Biochemist: The target is a DUF4240 domain-containing protein from Archangium.

Target sequence: MSQDDIAPWFWEVIERCKPSLATLSEWLESAKREDVENFQRFYLDAATCVAEAWNGPVVDGIEFSEDSTEDFTAWVVSQGRSVWQQAVDSSANQEALVREYWRVSEGEPSAYVAWSTEGVRGEYAGYLAPEAIAHAVYERRFGEDLLDVLAG

Starting binder: GLTRRQFLSIVDFLLKQRLAELEEGADPEERARIEELLALIKEFFRRTPQGDDEEAFNAVLDEVERLFPDIVEAAIQAARRFGPFGDRYEAFR

Modelled complex:
């Protein structure tokens, strides 16, 4: 996946909605079906770019598990294009971003995304992240599993 | 996959909804229990930035389950509605 394949409108949606999951879910509920699908594609593609640049560092003696790596890469995307570009451009930036991720997530239940869950529908309780909430909205609107649709 | 942090975030969300549903001045004992559990979850996130301390996770979850088993069951059901994310909830039981 090329960095250039991520449409600028994806980042505009992130910037407009952050840090409110409720605002993002409202956008997804009103967006065209194709745009919901592409939002999720771009999110996953952006996260993959970070993961591909990720060299699995030990930071302050702590190795990242696969799950922690997934959480960090999703957080990077959730912070917008500028933070995402820093992560993709340099491994030195990745270590600094890990420290920032730890700092902002201290004591915060949803800190891997730093987005508020206030106002989110209770039926979306399993999808409390900007990387995941499109699945809940898509299923509610269209009755299909978004992962199956994206797979083809 | 669904991480321990993600699962406890669901629990936290459901506890906050339960707290918001309580009438003002009603059930002060239940309110206190919910607030205590929210503090335990906050402390977990403070101590374990990556959320990968299995022993600490299980201790918090056991306490939530002891006081509000219906919330833990609801969190499990919410986690199961994610396809790939649902696979990780079984590690918590």
């Amino acid at each position: 996946m090329s960095q250039d394949d991520i449409a600028p409108w994806f980042w505009e949606v992130i910037e407009r909605c952050k840090p409110s999951l409720a605002t993002l879910s409202e956008w997804l509920e009103s967006a065209k079906r194709e745009d919901v699908e592409n939002f999720q594609r771009f999110y996953l593609d952006a996260a993959t770019c970070v993961a591909e640049a990720w060299n699995g560092p030990v930071v302050d003696g702590i190795e990242f598990s696969e799950d922690s790596t997934e959480d960090f890469t999703a957080w990077v995307v959730s912070q917008g294009r500028s933070v995402w570009q820093q992560a993709v451009d340099s491994s030195a930036n990745q270590e600094a971003l890990v420290r920032e991720y730890w700092r902002v997530s201290e004591g915060e239940p949803s800190a891997y995304v730093a987005w508020s869950t206030e106002g989110v529908r209770g039926e979306y309780a399993g999808y409390l992240a900007p990387e995941a909430i499109a699945h809940a909205v898509y299923e509610r609107r269209f009755g299909e599993d978004l992962l199956d649709v994206l797979a083809g | 996959g669904l991480t321990r942090r993600q699962f406890l975030s669901i629990v936290d969300f459901l506890l906050k909804q339960r707290l918001a549903e309580l009438e003002e001045g009603a059930d002060p004992e239940e309110r206190a229990r919910i607030e205590e559990l929210l503090a335990l979850i906050k402390e977990f996130f403070r101590r374990t930035p990556q959320g990968d301390d299995e022993e600490a996770f299980n201790a918090v979850l056991d306490e939530v389950e002891r006081l509000f088993p219906d919330i833990v069951e609801a969190a499990i059901q919410a986690a199961r509605r994610f396809g790939p994310f649902g696979d990780r909830y079984e590690a918590f039981r």

Structural biologist: All structures and binding effects here are computed by a model, not measured.

Biochemist: In the first round, does the binder's Q17→E replacement enhance binding?

Structural biologist: No, it is predicted to reduce binding. Q17, in helix 1, grazes the target's V120 and G122, and the variant cannot be placed reliably. A charge may sit poorly beside those uncharged residues.

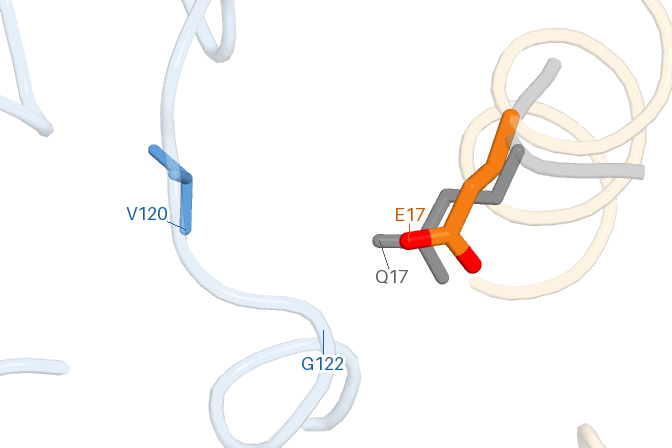
Q17→E near V120 and G122, with the old side chain gray, the new one orange and target residues blue. Dashes in these pictures mark polar contacts in a single prediction; the description keeps to bonds found in a majority of the models.

Biochemist: What does K42→L do to the strength of the complex?

Structural biologist: It weakens it, the model predicts, leaving the pose uncertain. K42, in helix 2, rests against the target's G107. With E106 and E108 on either side, that loop may prefer a positive neighbor.

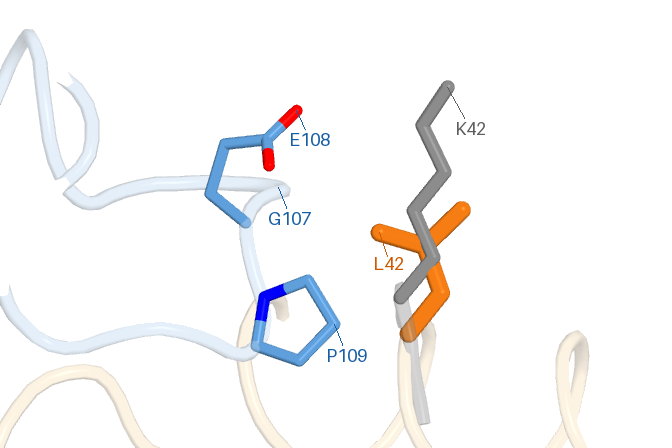
K42→L beside the target's G107, E108 and P109.

Biochemist: Say what Q50→G does to the interaction.

Structural biologist: It loosens the predicted interaction, and no dependable pose emerges. From a binder loop, Q50 packs against the target's I62 and hydrogen-bonds to S68. Glycine has no side chain for either job.

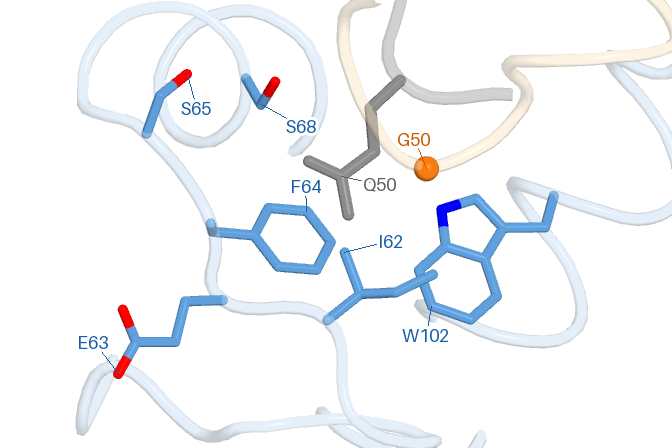
Q50→G, overlaid on the earlier pose, near the target's I62 and S68.

Biochemist: In the model, does Q17→K with P49→F tighten or loosen the complex?

Structural biologist: It loosens it. K17 finds no steady partner. Loop residue P49 touches the target's W102, and phenylalanine also reaches F64 and Y101. But the binder shifts: its F13 loses the target's T117 and G122, and its R46 loses E106. The added aromatic packing may come at their expense.

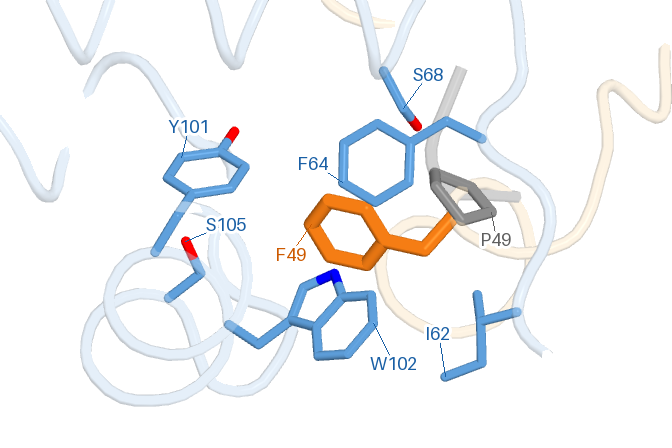
P49→F near the target's F64, Y101 and W102, with the old binder overlaid on the new pose.

Biochemist: Do L14→F, R46→W and A78→V together enhance binding?

Structural biologist: No, predicted binding falls sharply, with no trustworthy pose. L14 brushes the target's A125, A78 in helix 4 packs against it, and R46 in helix 2 leans on E106. Added bulk may crowd these spots, though no replacement can be singled out.

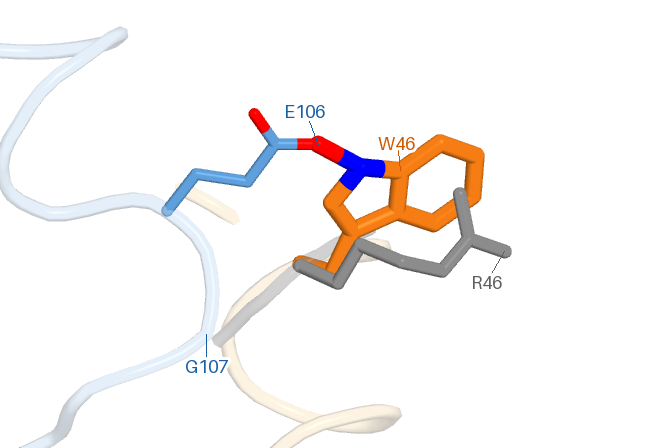
R46→W beside the target's E106 and G107.

Biochemist: What do R5→K, A78→F and R88→K do to the complex?

Structural biologist: They are predicted to weaken it, and its geometry becomes uncertain. R5 skims the target's D71, Y101, S105 and Y112, while R88 skims D67. The lysines keep the charge, so phenylalanine crowding the target's A125 is plausible but unproven.

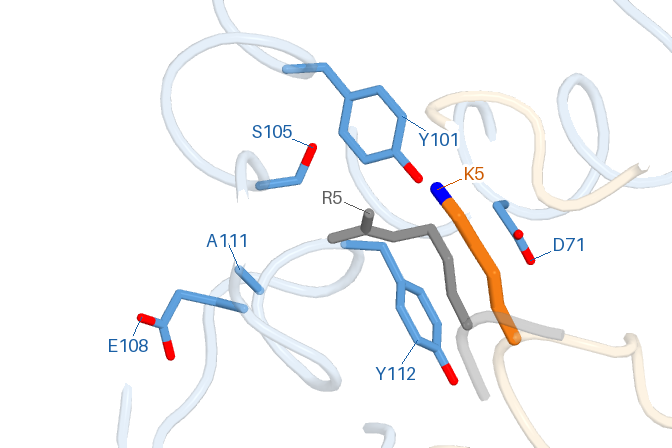
R5→K near the target's D71, Y101, S105 and Y112.

Biochemist: Say what T3→L with S9→K does to the interaction.

Structural biologist: It loosens the modelled interaction, without a settled pose. T3, in the opening loop, lies against the target's D67, a poor partner for leucine. S9, in helix 1, hydrogen-bonds to the backbone of the target's P109, where lysine may be too long.

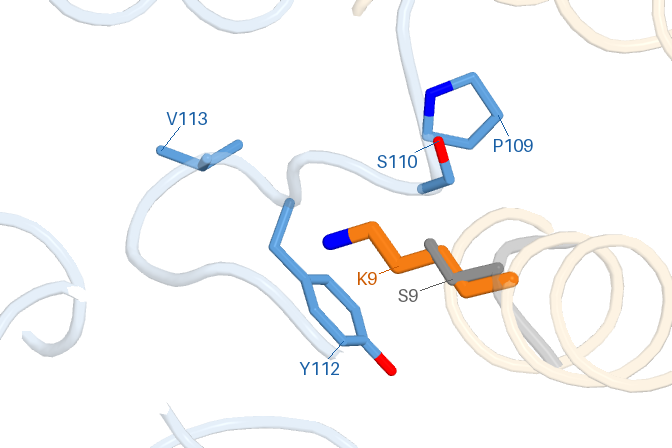
S9→K beside the target's P109, S110 and Y112.

Biochemist: In the model, does K42→N tighten or loosen the complex?

Structural biologist: It loosens it greatly, and the binder's placement is unresolved. Like leucine, asparagine is shorter than lysine and neutral, suggesting that reach or charge matters beside the target's G107.

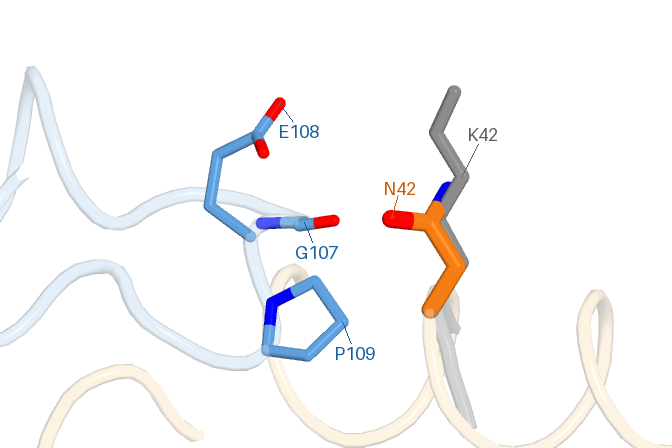
K42→N, overlaid on the earlier pose, near the target's G107, E108 and P109.

Biochemist: Does combining S9→A, E90→R and F92→L enhance binding?

Structural biologist: Yes, it enhances predicted binding, and this becomes the running best. A9 gives up serine's hydrogen bond, but two previously unengaged helix 4 positions join in. R90 forms a salt bridge with the target's D67 and packs against E70, acids that would tend to repel glutamate. L92 meets the target's nonpolar L44, L147, L150 and A151. The binder's R88 also pairs with the target's D145. The replacements share the credit.

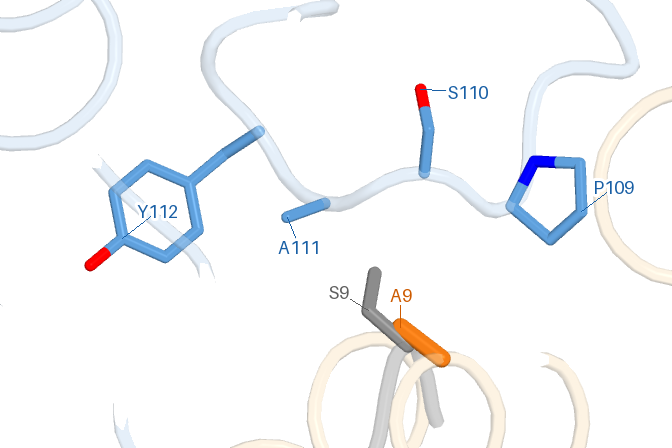
S9→A near the target's P109, S110 and A111.

Biochemist: What does adding R46→Q and R81→V do to the complex?

Structural biologist: It weakens it in the prediction. Q46 keeps the target's E106 and adds G107, and V81 in helix 4 packs against Y127, which arginine only grazes. However, the binder's F82 loses Y127, and its F85 loses A132 and H135. That lost packing, or the lost positive charge, may outweigh the gains.

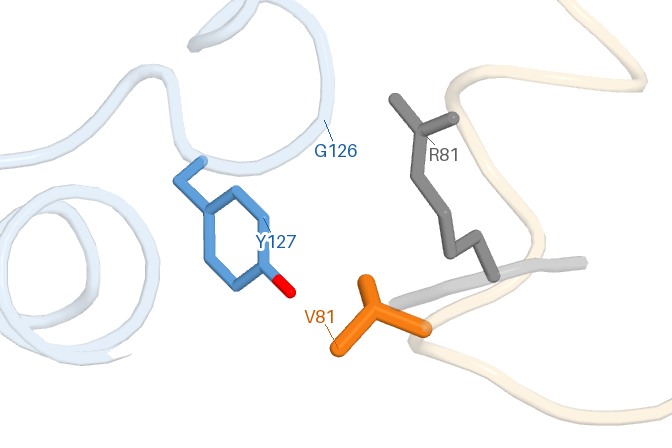
R81→V near the target's G126 and Y127, with the old binder overlaid on the new pose.

Biochemist: Say what R46→D alone does to the interaction.

Structural biologist: It loosens the computed interaction. Aspartate trades the target's E106 for a hydrogen bond to G107's backbone. The binder shifts, its F45 losing the target's E108 and its F85 losing A132 and L147. This acidic loop probably favors arginine's positive charge.

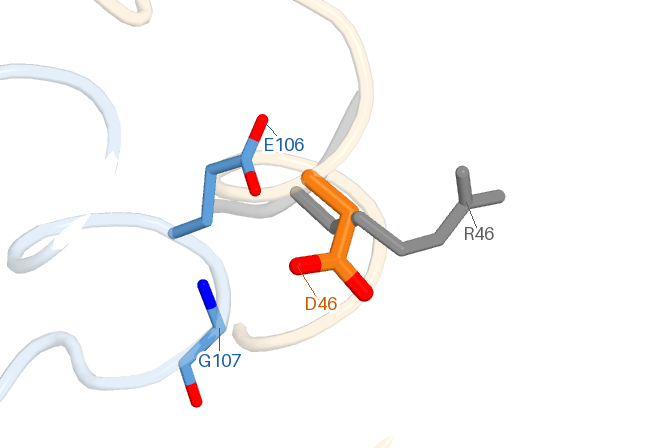
R46→D beside the target's E106 and G107.

Biochemist: In the model, do R46→M, A78→G and Y89→F tighten or loosen the complex?

Structural biologist: They loosen it markedly, leaving no credible pose. Position 46 loses its charge near the target's E106, and 78 its methyl against A125. Y89, in helix 4, packs against the target's Q40, L44, E131 and L147 and hydrogen-bonds to L44's backbone; phenylalanine lacks its hydroxyl. Any of these could contribute.

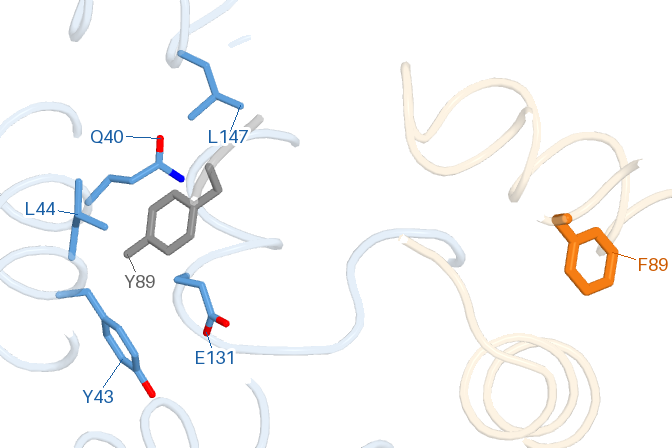
Y89→F, overlaid on the earlier pose, near the target's Q40, L44, E131 and L147.

Biochemist: Does F68→D with G86→L enhance binding?

Structural biologist: Yes, the model predicts so, making this the running best. Loop position 68 has no steady target contact either way, and L86 only brushes the target's Y112. The binder's R90 gains a salt bridge to the target's D71, while its I10 loses A125. Leucine may stabilize helix 4 better than glycine, but the contacts explain little.

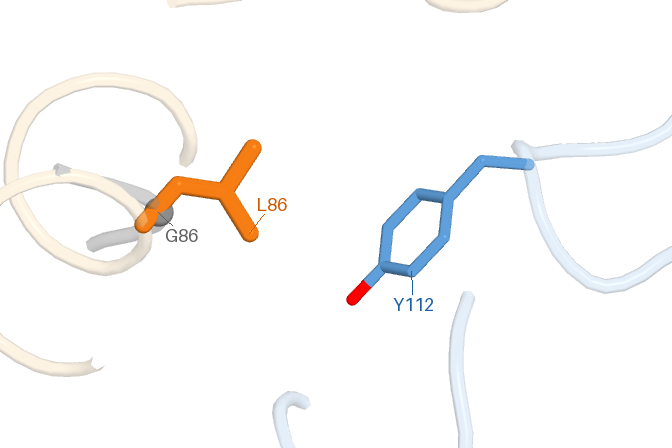
G86→L near the target's Y112.

Biochemist: What do F45→D, Y89→D and R90→E do to the complex?

Structural biologist: They weaken the predicted complex severely, and no reliable arrangement remains. F45 in helix 2 covers the target's G107, E108 and P109, Y89 lies against L44 and L147, and R90 pairs with D67, E70 and D71. The acids probably sacrifice packing and add repulsion.

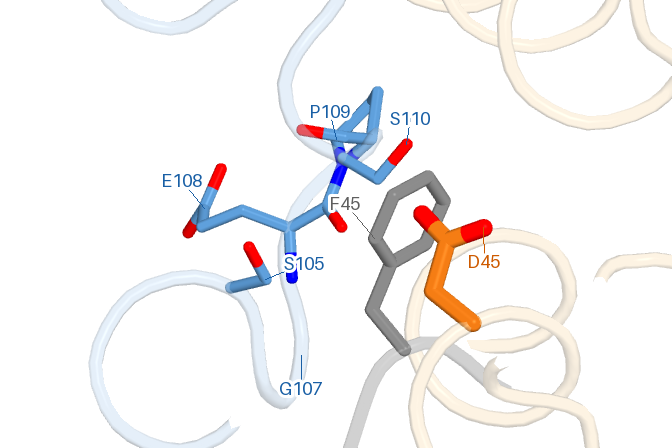
F45→D beside the target's G107, E108 and P109.

Biochemist: Say what Q6→S with Y89→I does to the interaction.

Structural biologist: Nothing notable; the predicted interaction holds, and the running best stays. In helix 1, Q6 hydrogen-bonds to the target's D71 and packs against Y112, while serine only grazes them. I89 loses tyrosine's hydrogen bond and the target's Q40 but keeps L44, E131 and L147. Neither hydrogen bond seems essential.

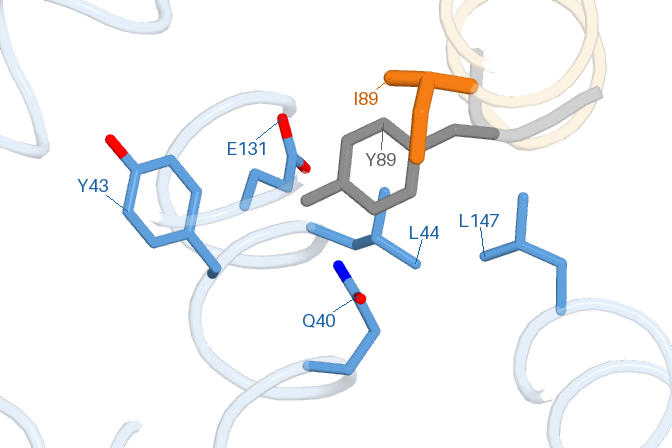
Y89→I near the target's L44, E131 and L147.

Biochemist: In the model, does Q6→V tighten or loosen the complex?

Structural biologist: It tightens it, giving a new running best. Valine drops the hydrogen bond and merely skims the target's D71 and A111, and the binder's R90 loses its salt bridge to E70. The contacts do not explain the gain.

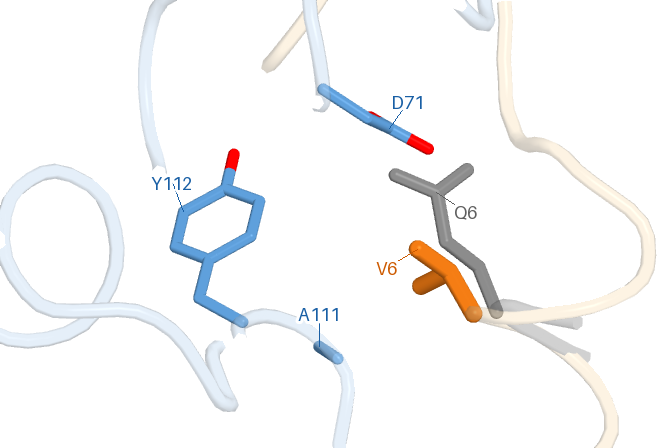
Q6→V near the target's D71, A111 and Y112.

Biochemist: Which design is best overall?

Structural biologist: The one carrying Q6→V, S9→A, F68→D, G86→L, E90→R and F92→L. It has a confident modelled interface and far better predicted binding than the start.

Final binder: GLTRRVFLAIVDFLLKQRLAELEEGADPEERARIEELLALIKEFFRRTPQGDDEEAFNAVLDEVERLDPDIVEAAIQAARRFGPFLDRYRALR

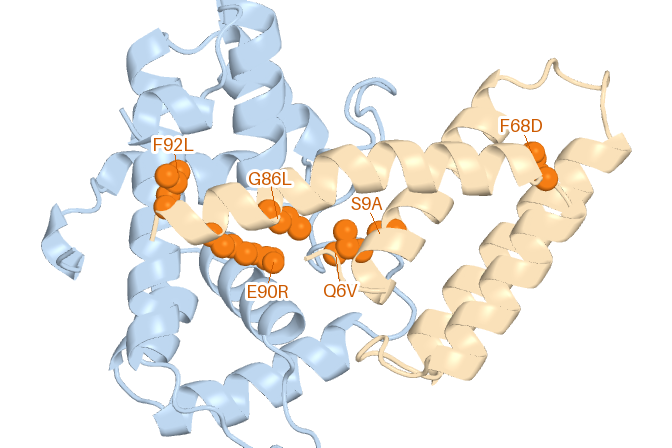
The final complex, with the target pale blue, the binder pale orange and changed side chains as orange spheres.

Biochemist: What does this target want from a binder?

Structural biologist: The predictions favor nonpolar packing bordered by positive charge. The binder's F13, F82 and F85 cover the target's surface from T117 to H135, and its F45 lies along G107 to P109. Large hydrophobic residues at binder positions 89 and 92 meet the target's L44. Arginines at 88, 90 and 93 pair with the target's D145, D148, D67, D71 and E70.

They also favor keeping the binder's K42, R46 and Q50, with valine at 6 and alanine at 9 and 78, though the alanine evidence comes from combined replacements. They disfavor acids at 17 and 46 and, less certainly, acids at 45, 89 and 90 or extra bulk at 49 and 78.